The target is 6-carboxy-5,6,7,8-tetrahydropterin synthase from Pseudomonadota.

Target sequence: MFGLTVRDQMMVTHSLNGDVFGPAQKLHGTTYVVDVTFERHQLDKNDLIVEADLAVQLLREVLGEFDMQNLDERLEFEGRNTTTEFMAGVVFERMANAVRQGRLGDSGKGLSSLRVTLSGSQVVWATYHAGI

Starting nanobody, numbered sequentially rather than by an antibody scheme: EVQLVESGGGLVQPGGSLTLSCAASGFNLSFYHMAWYRQAPGKKRELVAGILLGGRTYYDDSVKGRFTISRDNAKNSVYLQMNSLRAEDTAVYYCARTLTSFSESSYDVWGQGTLVTVSS

Co-folded model of the target and the binder:
Amino acid sequence: MFGLTVRDQMMVTHSLNGDVFGPAQKLHGTTYVVDVTFERHQLDKNDLIVEADLAVQLLREVLGEFDMQNLDERLEFEGRNTTTEFMAGVVFERMANAVRQGRLGDSGKGLSSLRVTLSGSQVVWATYHAGI
Amino acid sequence: EVQLVESGGGLVQPGGSLTLSCAASGFNLSFYHMAWYRQAPGKKRELVAGILLGGRTYYDDSVKGRFTISRDNAKNSVYLQMNSLRAEDTAVYYCARTLTSFSESSYDVWGQGTLVTVSS
């Protein structure tokens, strides 16, 4: 399986509910480095996985929704902890829907899966990986 | 493929109860807002109930106190418990998903609907 990874970042503030989170229960900032890997079984007619410039732009658009935002203020997330794991799933679904809507052109139709990795530190990161 | 499939509709007497189910496939339901809409003959499709991905719920005034929307992310499903049914609840009920809001134009996947008939 072929994979192409694009990387960007977003800075958010949030707080997490629950004693297990310790200091993270208070409002704090997190810079997430975000990797999205586009996966396919066969290259397209141009021997590409996807057009890289479109993939980079799409990731920037998706992250722009959250960048410099307080996630606690988003009603859509009410009742959930915006953990690294949860946000990896959120970014995945935004990317997957955009791919299904044709935002990566005809080449994007041949993609089989996405892998999204969020790193909020140098030592721990979370991944969400699924078919599209 | 991304699909929503409703079930549980049928004929019921006034004052009765039904539970509608909506099974999602091809996507992880826990990352979406979900809603039930209904459409009676000759009327516009209207929002009945919605549930945000975090669990917050919304209800149309006509069903508040009688209907309960819930989600079971482990089963990738959404439910509508309908109690104290009335003739005016007769409609085709649709399940829908969105990432953004409960505006009808924001829903990108709809089920095919399940008919609920309330008559004596």

All structures and outcomes here are computed predictions, and no binding was measured.

## Mutant 1: L53S

Does L53S make this nanobody a better binder? Yes, a far better one in the prediction. The binder's Leu53, in CDR2, rests against the target's Glu76, Phe77 and Phe86, whereas serine only grazes Glu76 and Arg80.

Nearby, binder Ser30 gains a backbone hydrogen bond to target Arg80, binder His33 bonds to the backbone of target Glu76, and binder Leu52 settles against target Glu78. Some packing on the target's Val90 and Asn97 is lost. The smaller side chain probably lets its neighbours approach the target loop spanning Glu76 to Arg80. This mutant becomes the reference, the design on which further edits are made.

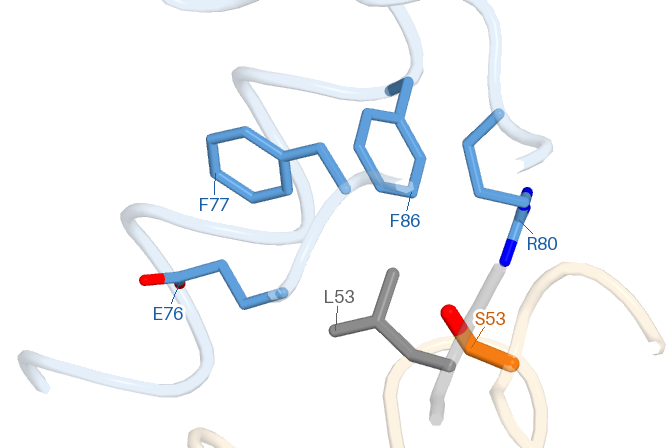
L53S is shown with the old side chain in gray, the new one in orange, and the target's Glu76, Phe77, Arg80 and Phe86 in blue. Here and below, any dashes link polar atoms that lie close in one sampled model; only those that persist from model to model count as bonds in the text.

## Mutant 2: G54A

Does G54A make the binder stickier to the target? No, it is predicted to be less sticky. Gly54 in CDR2 skims the target's Glu78, Gly79 and Arg80, and alanine presses against the last two. Added contact need not help: the methyl group may crowd the target loop, or CDR2 may need a backbone shape that glycine adopts more easily. Gly54 stays.

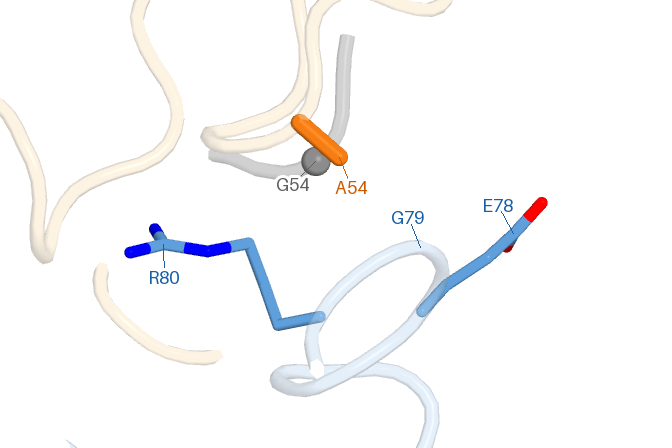
G54A is shown beside the target's Glu78, Gly79 and Arg80.

## Mutant 3: F31M/R97Q

Does F31M/R97Q strengthen or weaken the complex? It greatly weakens the modelled complex. In the reference, Phe31 of CDR1 lies against the target's Phe86, Gly89, Glu93 and Tyr128, while Arg97 of CDR3 hydrogen-bonds to target Asn97. The mutant cannot be placed reliably, so its contacts are unknown. Flexible methionine may be a poor substitute for a flat ring, but either edit could be responsible, and neither is kept.

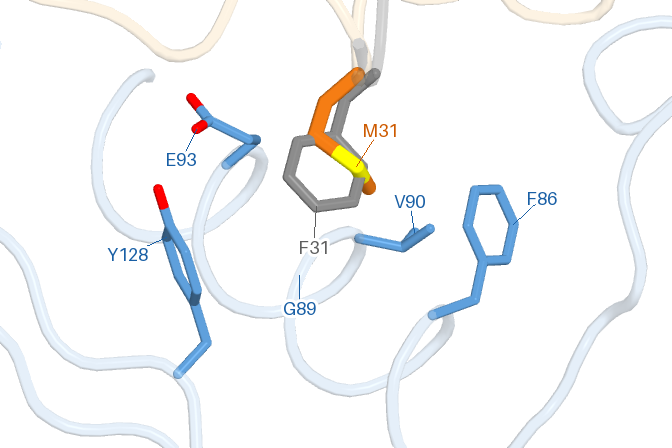
F31M is shown among the target's Phe86, Gly89, Val90, Glu93 and Tyr128.

## Mutant 4: S53Y

Is the S53Y mutant predicted to be the better binder? No, it is predicted to be far worse. The binder's Ser53 sits lightly against target Glu76 and Arg80, and with tyrosine there no dependable binding arrangement emerges. A bulky ring plausibly keeps CDR2 from nestling against the target loop. The reference keeps serine.

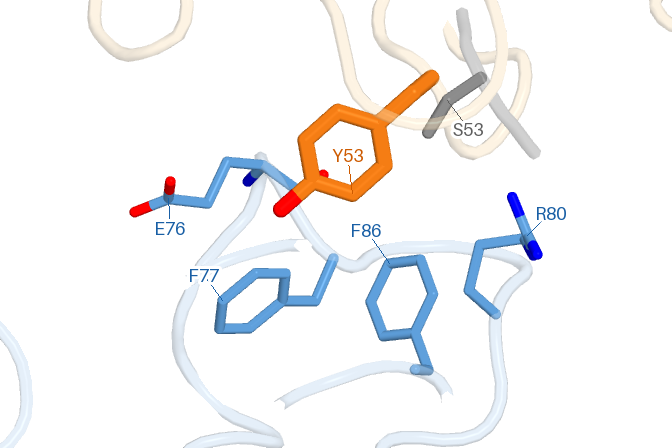
S53Y is shown with the target's Glu76, Phe77, Arg80 and Phe86.

## Mutant 5: R97E

Does R97E make this a better binder? No, the prediction is for a much worse one. The binder's Arg97 lies near the target's Arg100, so reversing its charge might seem to relieve repulsion. Yet glutamate makes no lasting contact, and arginine's hydrogen bond to target Asn97 disappears, as does the bond from binder Tyr32 to that residue. Binder Asp108 bonds to it instead, apparently without making up the loss. The edit is dropped.

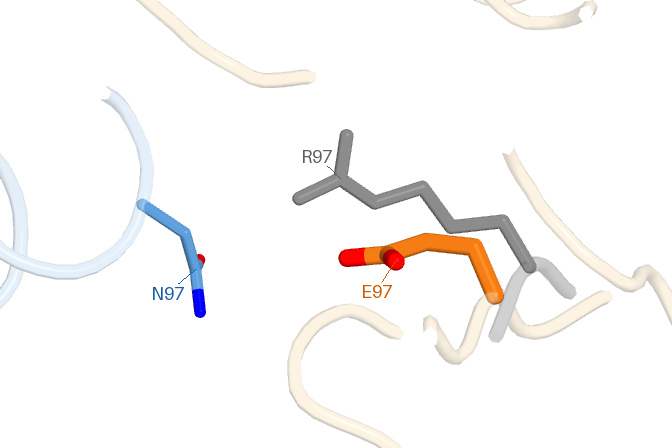
R97E is shown next to the target's Asn97.

## Mutant 6: N28T/S53A

Does N28T/S53A make the binder stickier? No, it is expected to be far less sticky. Asn28 in CDR1 hydrogen-bonds to target Tyr128, and binder Ser53 brushes target Glu76 and Arg80. Threonine may not reach the tyrosine, and alanine lacks serine's hydroxyl, but the mutant's placement is too uncertain to check either idea. The reference is unchanged.

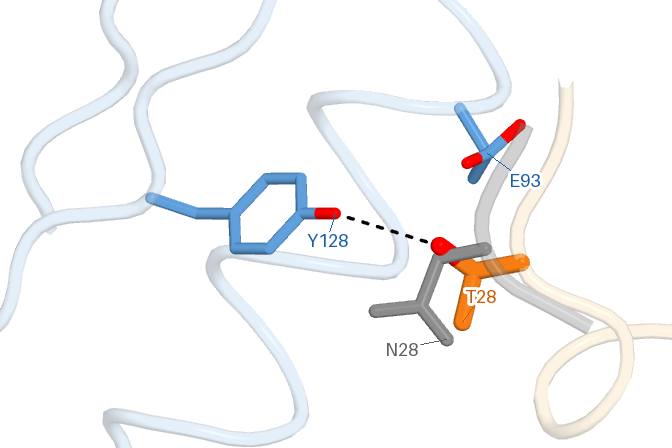
N28T is shown with the target's Glu93 and Tyr128.

## Mutant 7: Y58H/S101D

Does Y58H/S101D strengthen or weaken the complex? It strengthens it, according to the prediction. Neither position 58 in CDR2 nor position 101 in CDR3 touches the target consistently, before or after. The contacts therefore do not explain the gain, and neither edit can be credited alone. Both are carried into the new reference.

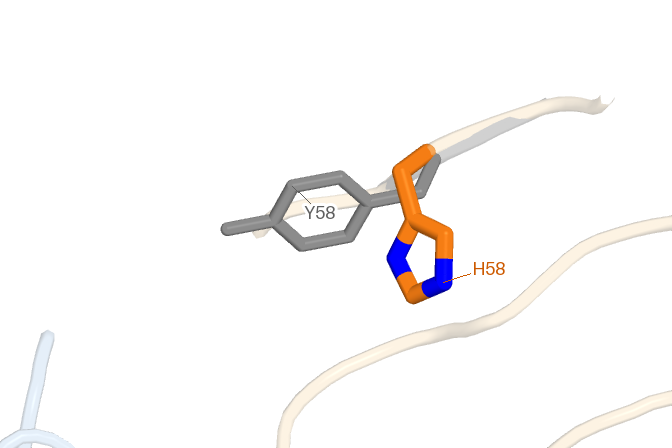
Y58H is shown with no target residue near enough to be drawn.

## Mutant 8: L52K/R97Y

Is the L52K/R97Y mutant predicted to be the better binder? No, it comes out far worse. In CDR2, Leu52 leans on target Glu78, while lysine forms a salt bridge with it and a hydrogen bond to the backbone of target Leu75. In CDR3, tyrosine only just reaches target Asn97, to which arginine was hydrogen-bonded. That loss echoes R97E and may outweigh the new bonds, although the lysine could carry its own cost. Neither edit is kept.

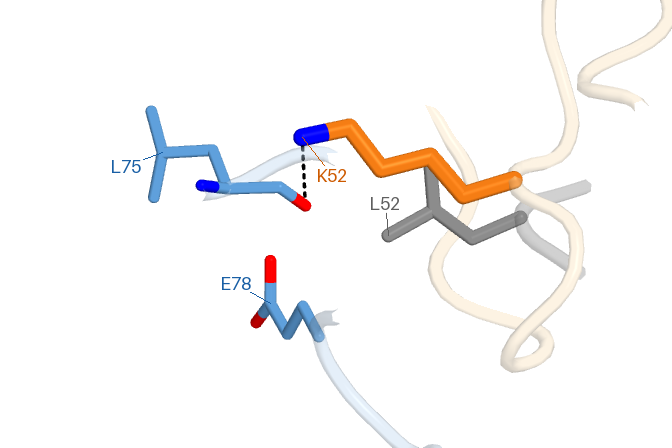
L52K is shown beside the target's Leu75 and Glu78.

## Mutant 9: Y32E/S53E

Does Y32E/S53E make this a better binder? No, it is computed to be a far worse one. Tyr32 in CDR1 lies against target Glu93 and hydrogen-bonds to both it and target Asn97. The mutant sits differently on the target: its Glu32 forms a salt bridge with target Arg100, and position 53 leaves target Glu76 and Arg80 to press against the like-charged Glu93. Extra acids probably suit this glutamate-rich surface poorly, and the tyrosine's bonds are gone too. The reference stands.

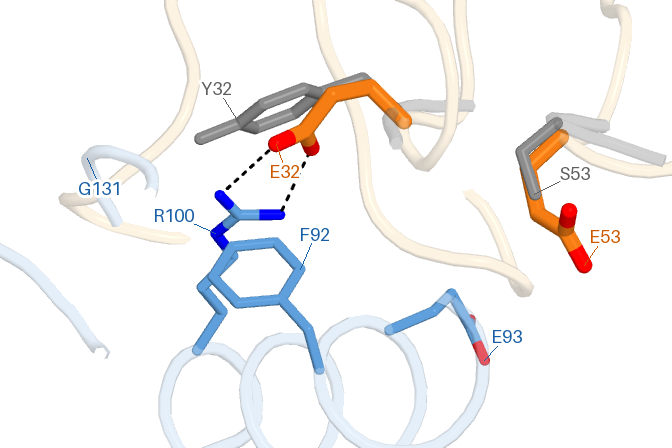
Y32E/S53E is shown with the old binder laid onto the new pose, near the target's Phe92, Glu93, Arg100 and Gly131.

## Mutant 10: H33N

Does H33N make the binder stickier? No, it is modelled as less sticky. His33 in CDR1 rests on target Glu76 and hydrogen-bonds to its backbone, whereas the smaller asparagine hardly meets it. Binder Ser53 takes over that bond and binder Phe31 reaches target Val90, but binder Leu99 loses contact with target Glu93. Histidine's ring seems to combine packing and bonding in a way the amide cannot, and His33 stays.

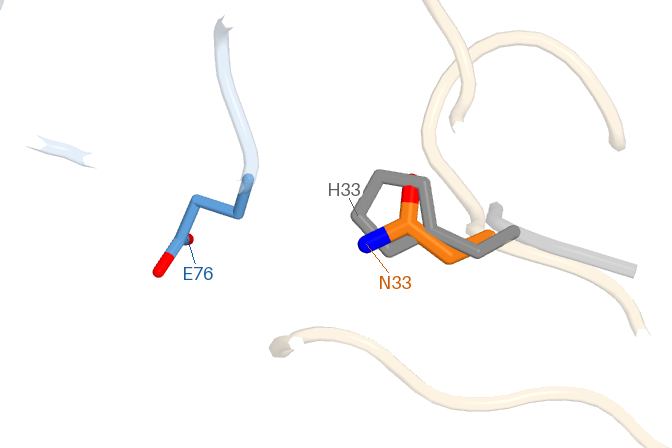
H33N is shown next to the target's Glu76.

## Mutant 11: Y32N

Does Y32N strengthen or weaken the complex? It sharply weakens the predicted complex. The binder's Tyr32 hydrogen-bonds to Glu93 and Asn97 on a target helix, while asparagine merely brushes Glu93. Binder Leu99 gains contacts with target Arg94 and Asn97, and binder Leu52 shifts from target Glu78 to Leu75. Polarity alone appears insufficient at position 32, which probably needs the ring's reach and surface. The edit is dropped.

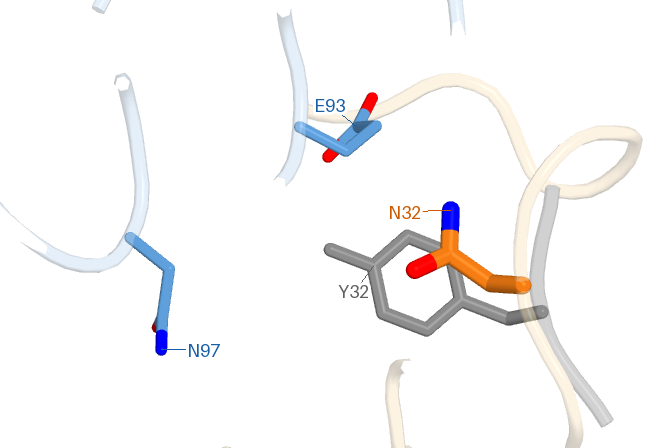
Y32N is shown with the target's Glu93 and Asn97.

## Mutant 12: T100G/Y107V

Is the T100G/Y107V mutant predicted to be the better binder? Yes, it is predicted to be better. Both edits lie in CDR3 and have little direct contact. Thr100 skims the target's Glu76 and Arg94, glycine skims its Leu75, and position 107 has no regular partner in either form.

Elsewhere, binder Asn28 gains a backbone hydrogen bond to target Glu93, binder Phe31 meets target Val90, and binder His33 moves its bond from the backbone of target Glu76 to that of Leu75. The binder's Arg56 and Leu99 lose packing on target Glu78 and Glu93, respectively. A trimmer CDR3 may let CDR1 seat better, though the edits' effects cannot be separated. This mutant becomes the reference.

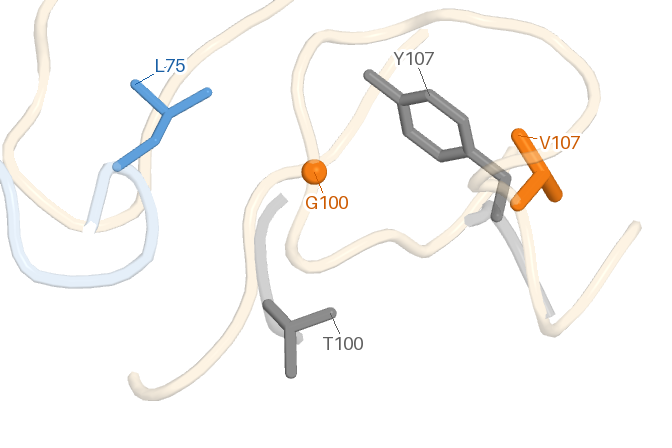
T100G/Y107V is shown with the old binder laid onto the new pose, alongside the target's Leu75.

## Mutant 13: S53D

Does S53D make this a better binder? No, it is predicted to be a far worse one. The binder's Ser53 lightly touches target Glu76 and Arg80, and aspartate leaves no trustworthy placement to inspect. Although fairly small, it would bring a negative charge near the target's Glu76 and Glu78, so repulsion is a reasonable explanation. Serine is retained.

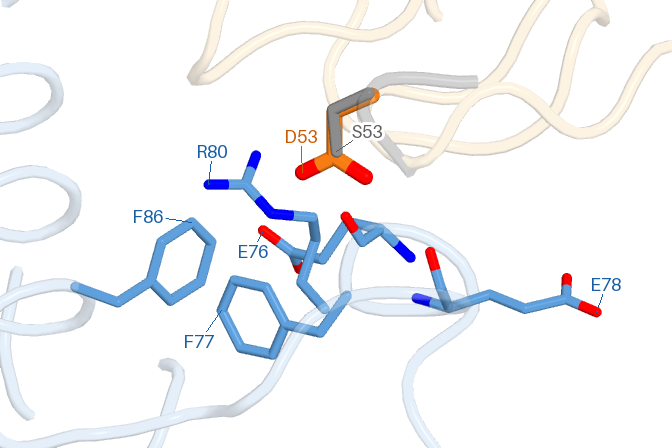
S53D is shown among the target's Glu76, Phe77, Glu78, Arg80 and Phe86.

## Mutant 14: F27K/S53V

Does F27K/S53V make the binder stickier? No, it is computed to be much less sticky. In the reference, Phe27 of CDR1 has only glancing contact with target Glu93, as binder Ser53 does with the target loop. Where the mutant would sit is unclear. Branched valine may crowd that loop, or losing the phenyl ring may unsettle CDR1. Neither edit goes forward.

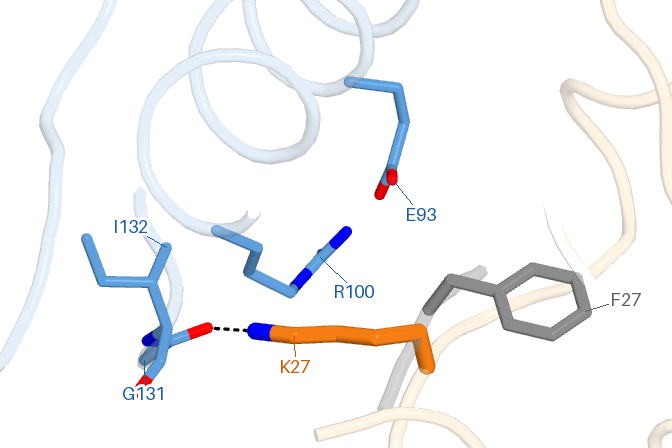
F27K is shown with the target's Glu93, Arg100, Gly131 and Ile132.

## Mutant 15: H33E/L52K

Does H33E/L52K strengthen or weaken the complex? It is predicted to weaken it greatly. The binder's His33 bonds to the backbone of target Leu75 and rests on target Glu76, while glutamate scarcely touches either. Binder Lys52 lies against target Glu78 as leucine did, this time without a salt bridge.

The binder's Ser53 and Arg56 gain contacts with the target loop, but its Leu99 comes away from target Glu76. Losing histidine, as in H33N, and putting an acid beside that glutamate are plausible causes, though L52K is never tested alone. The reference is unchanged.

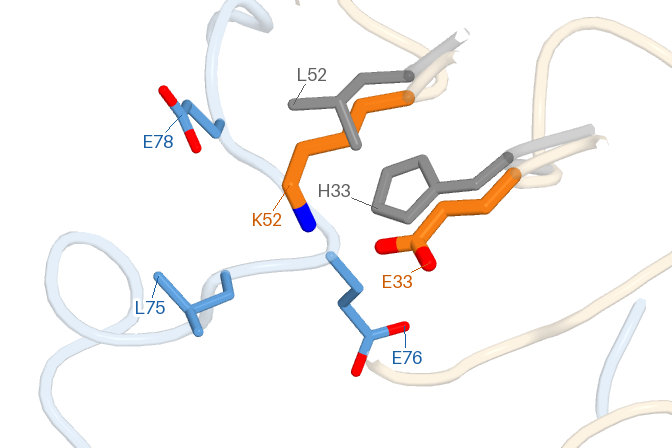
H33E/L52K is shown beside the target's Leu75, Glu76 and Glu78.

## What the predictions favor

The best design of the series is mutant 12, which carries L53S/Y58H/T100G/S101D/Y107V and is predicted to bind far better than the start, with a confidently modelled interface.

Its sequence: EVQLVESGGGLVQPGGSLTLSCAASGFNLSFYHMAWYRQAPGKKRELVAGILSGGRTHYDDSVKGRFTISRDNAKNSVYLQMNSLRAEDTAVYYCARTLGDFSESSVDVWGQGTLVTVSS

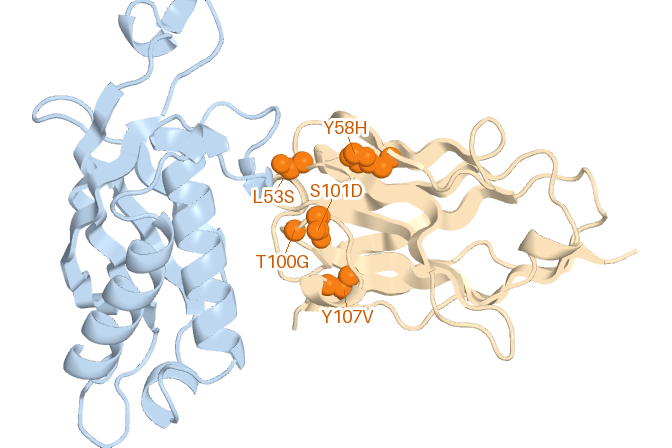
The whole final complex is shown with the target in pale blue, the binder in pale orange, and side chains that differ from the start as orange spheres.

The predictions favor a binder that holds both the target's helical face and its neighbouring acidic loop. On the helical side, CDR1 supplies aromatic rings: Phe31 covers the patch around target Phe86, Val90 and Tyr128, and Tyr32 reaches target Glu93 and Asn97. Binder Arg97 also bonds to target Asn97, and binder Asn28 to target Tyr128. Single edits support keeping the binder's Tyr32 and Arg97, while its Phe31 and Asn28 are tested only in paired edits.

Against the loop, the favored binder has histidine at 33, a small, neutral serine at 53 and glycine at 54, with Leu52 resting on target Glu78 and Arg56 forming a salt bridge to it. Y58H/S101D and T100G/Y107V are each favored as a pair, despite little direct contact.

The predictions argue against added bulk at binder positions 53 and 54, shorter side chains at 32 and 33, and acids at 53 or 97, and probably at 32 and 33 as well. Here, leaving room for neighbouring residues to meet the target is favored over filling every gap.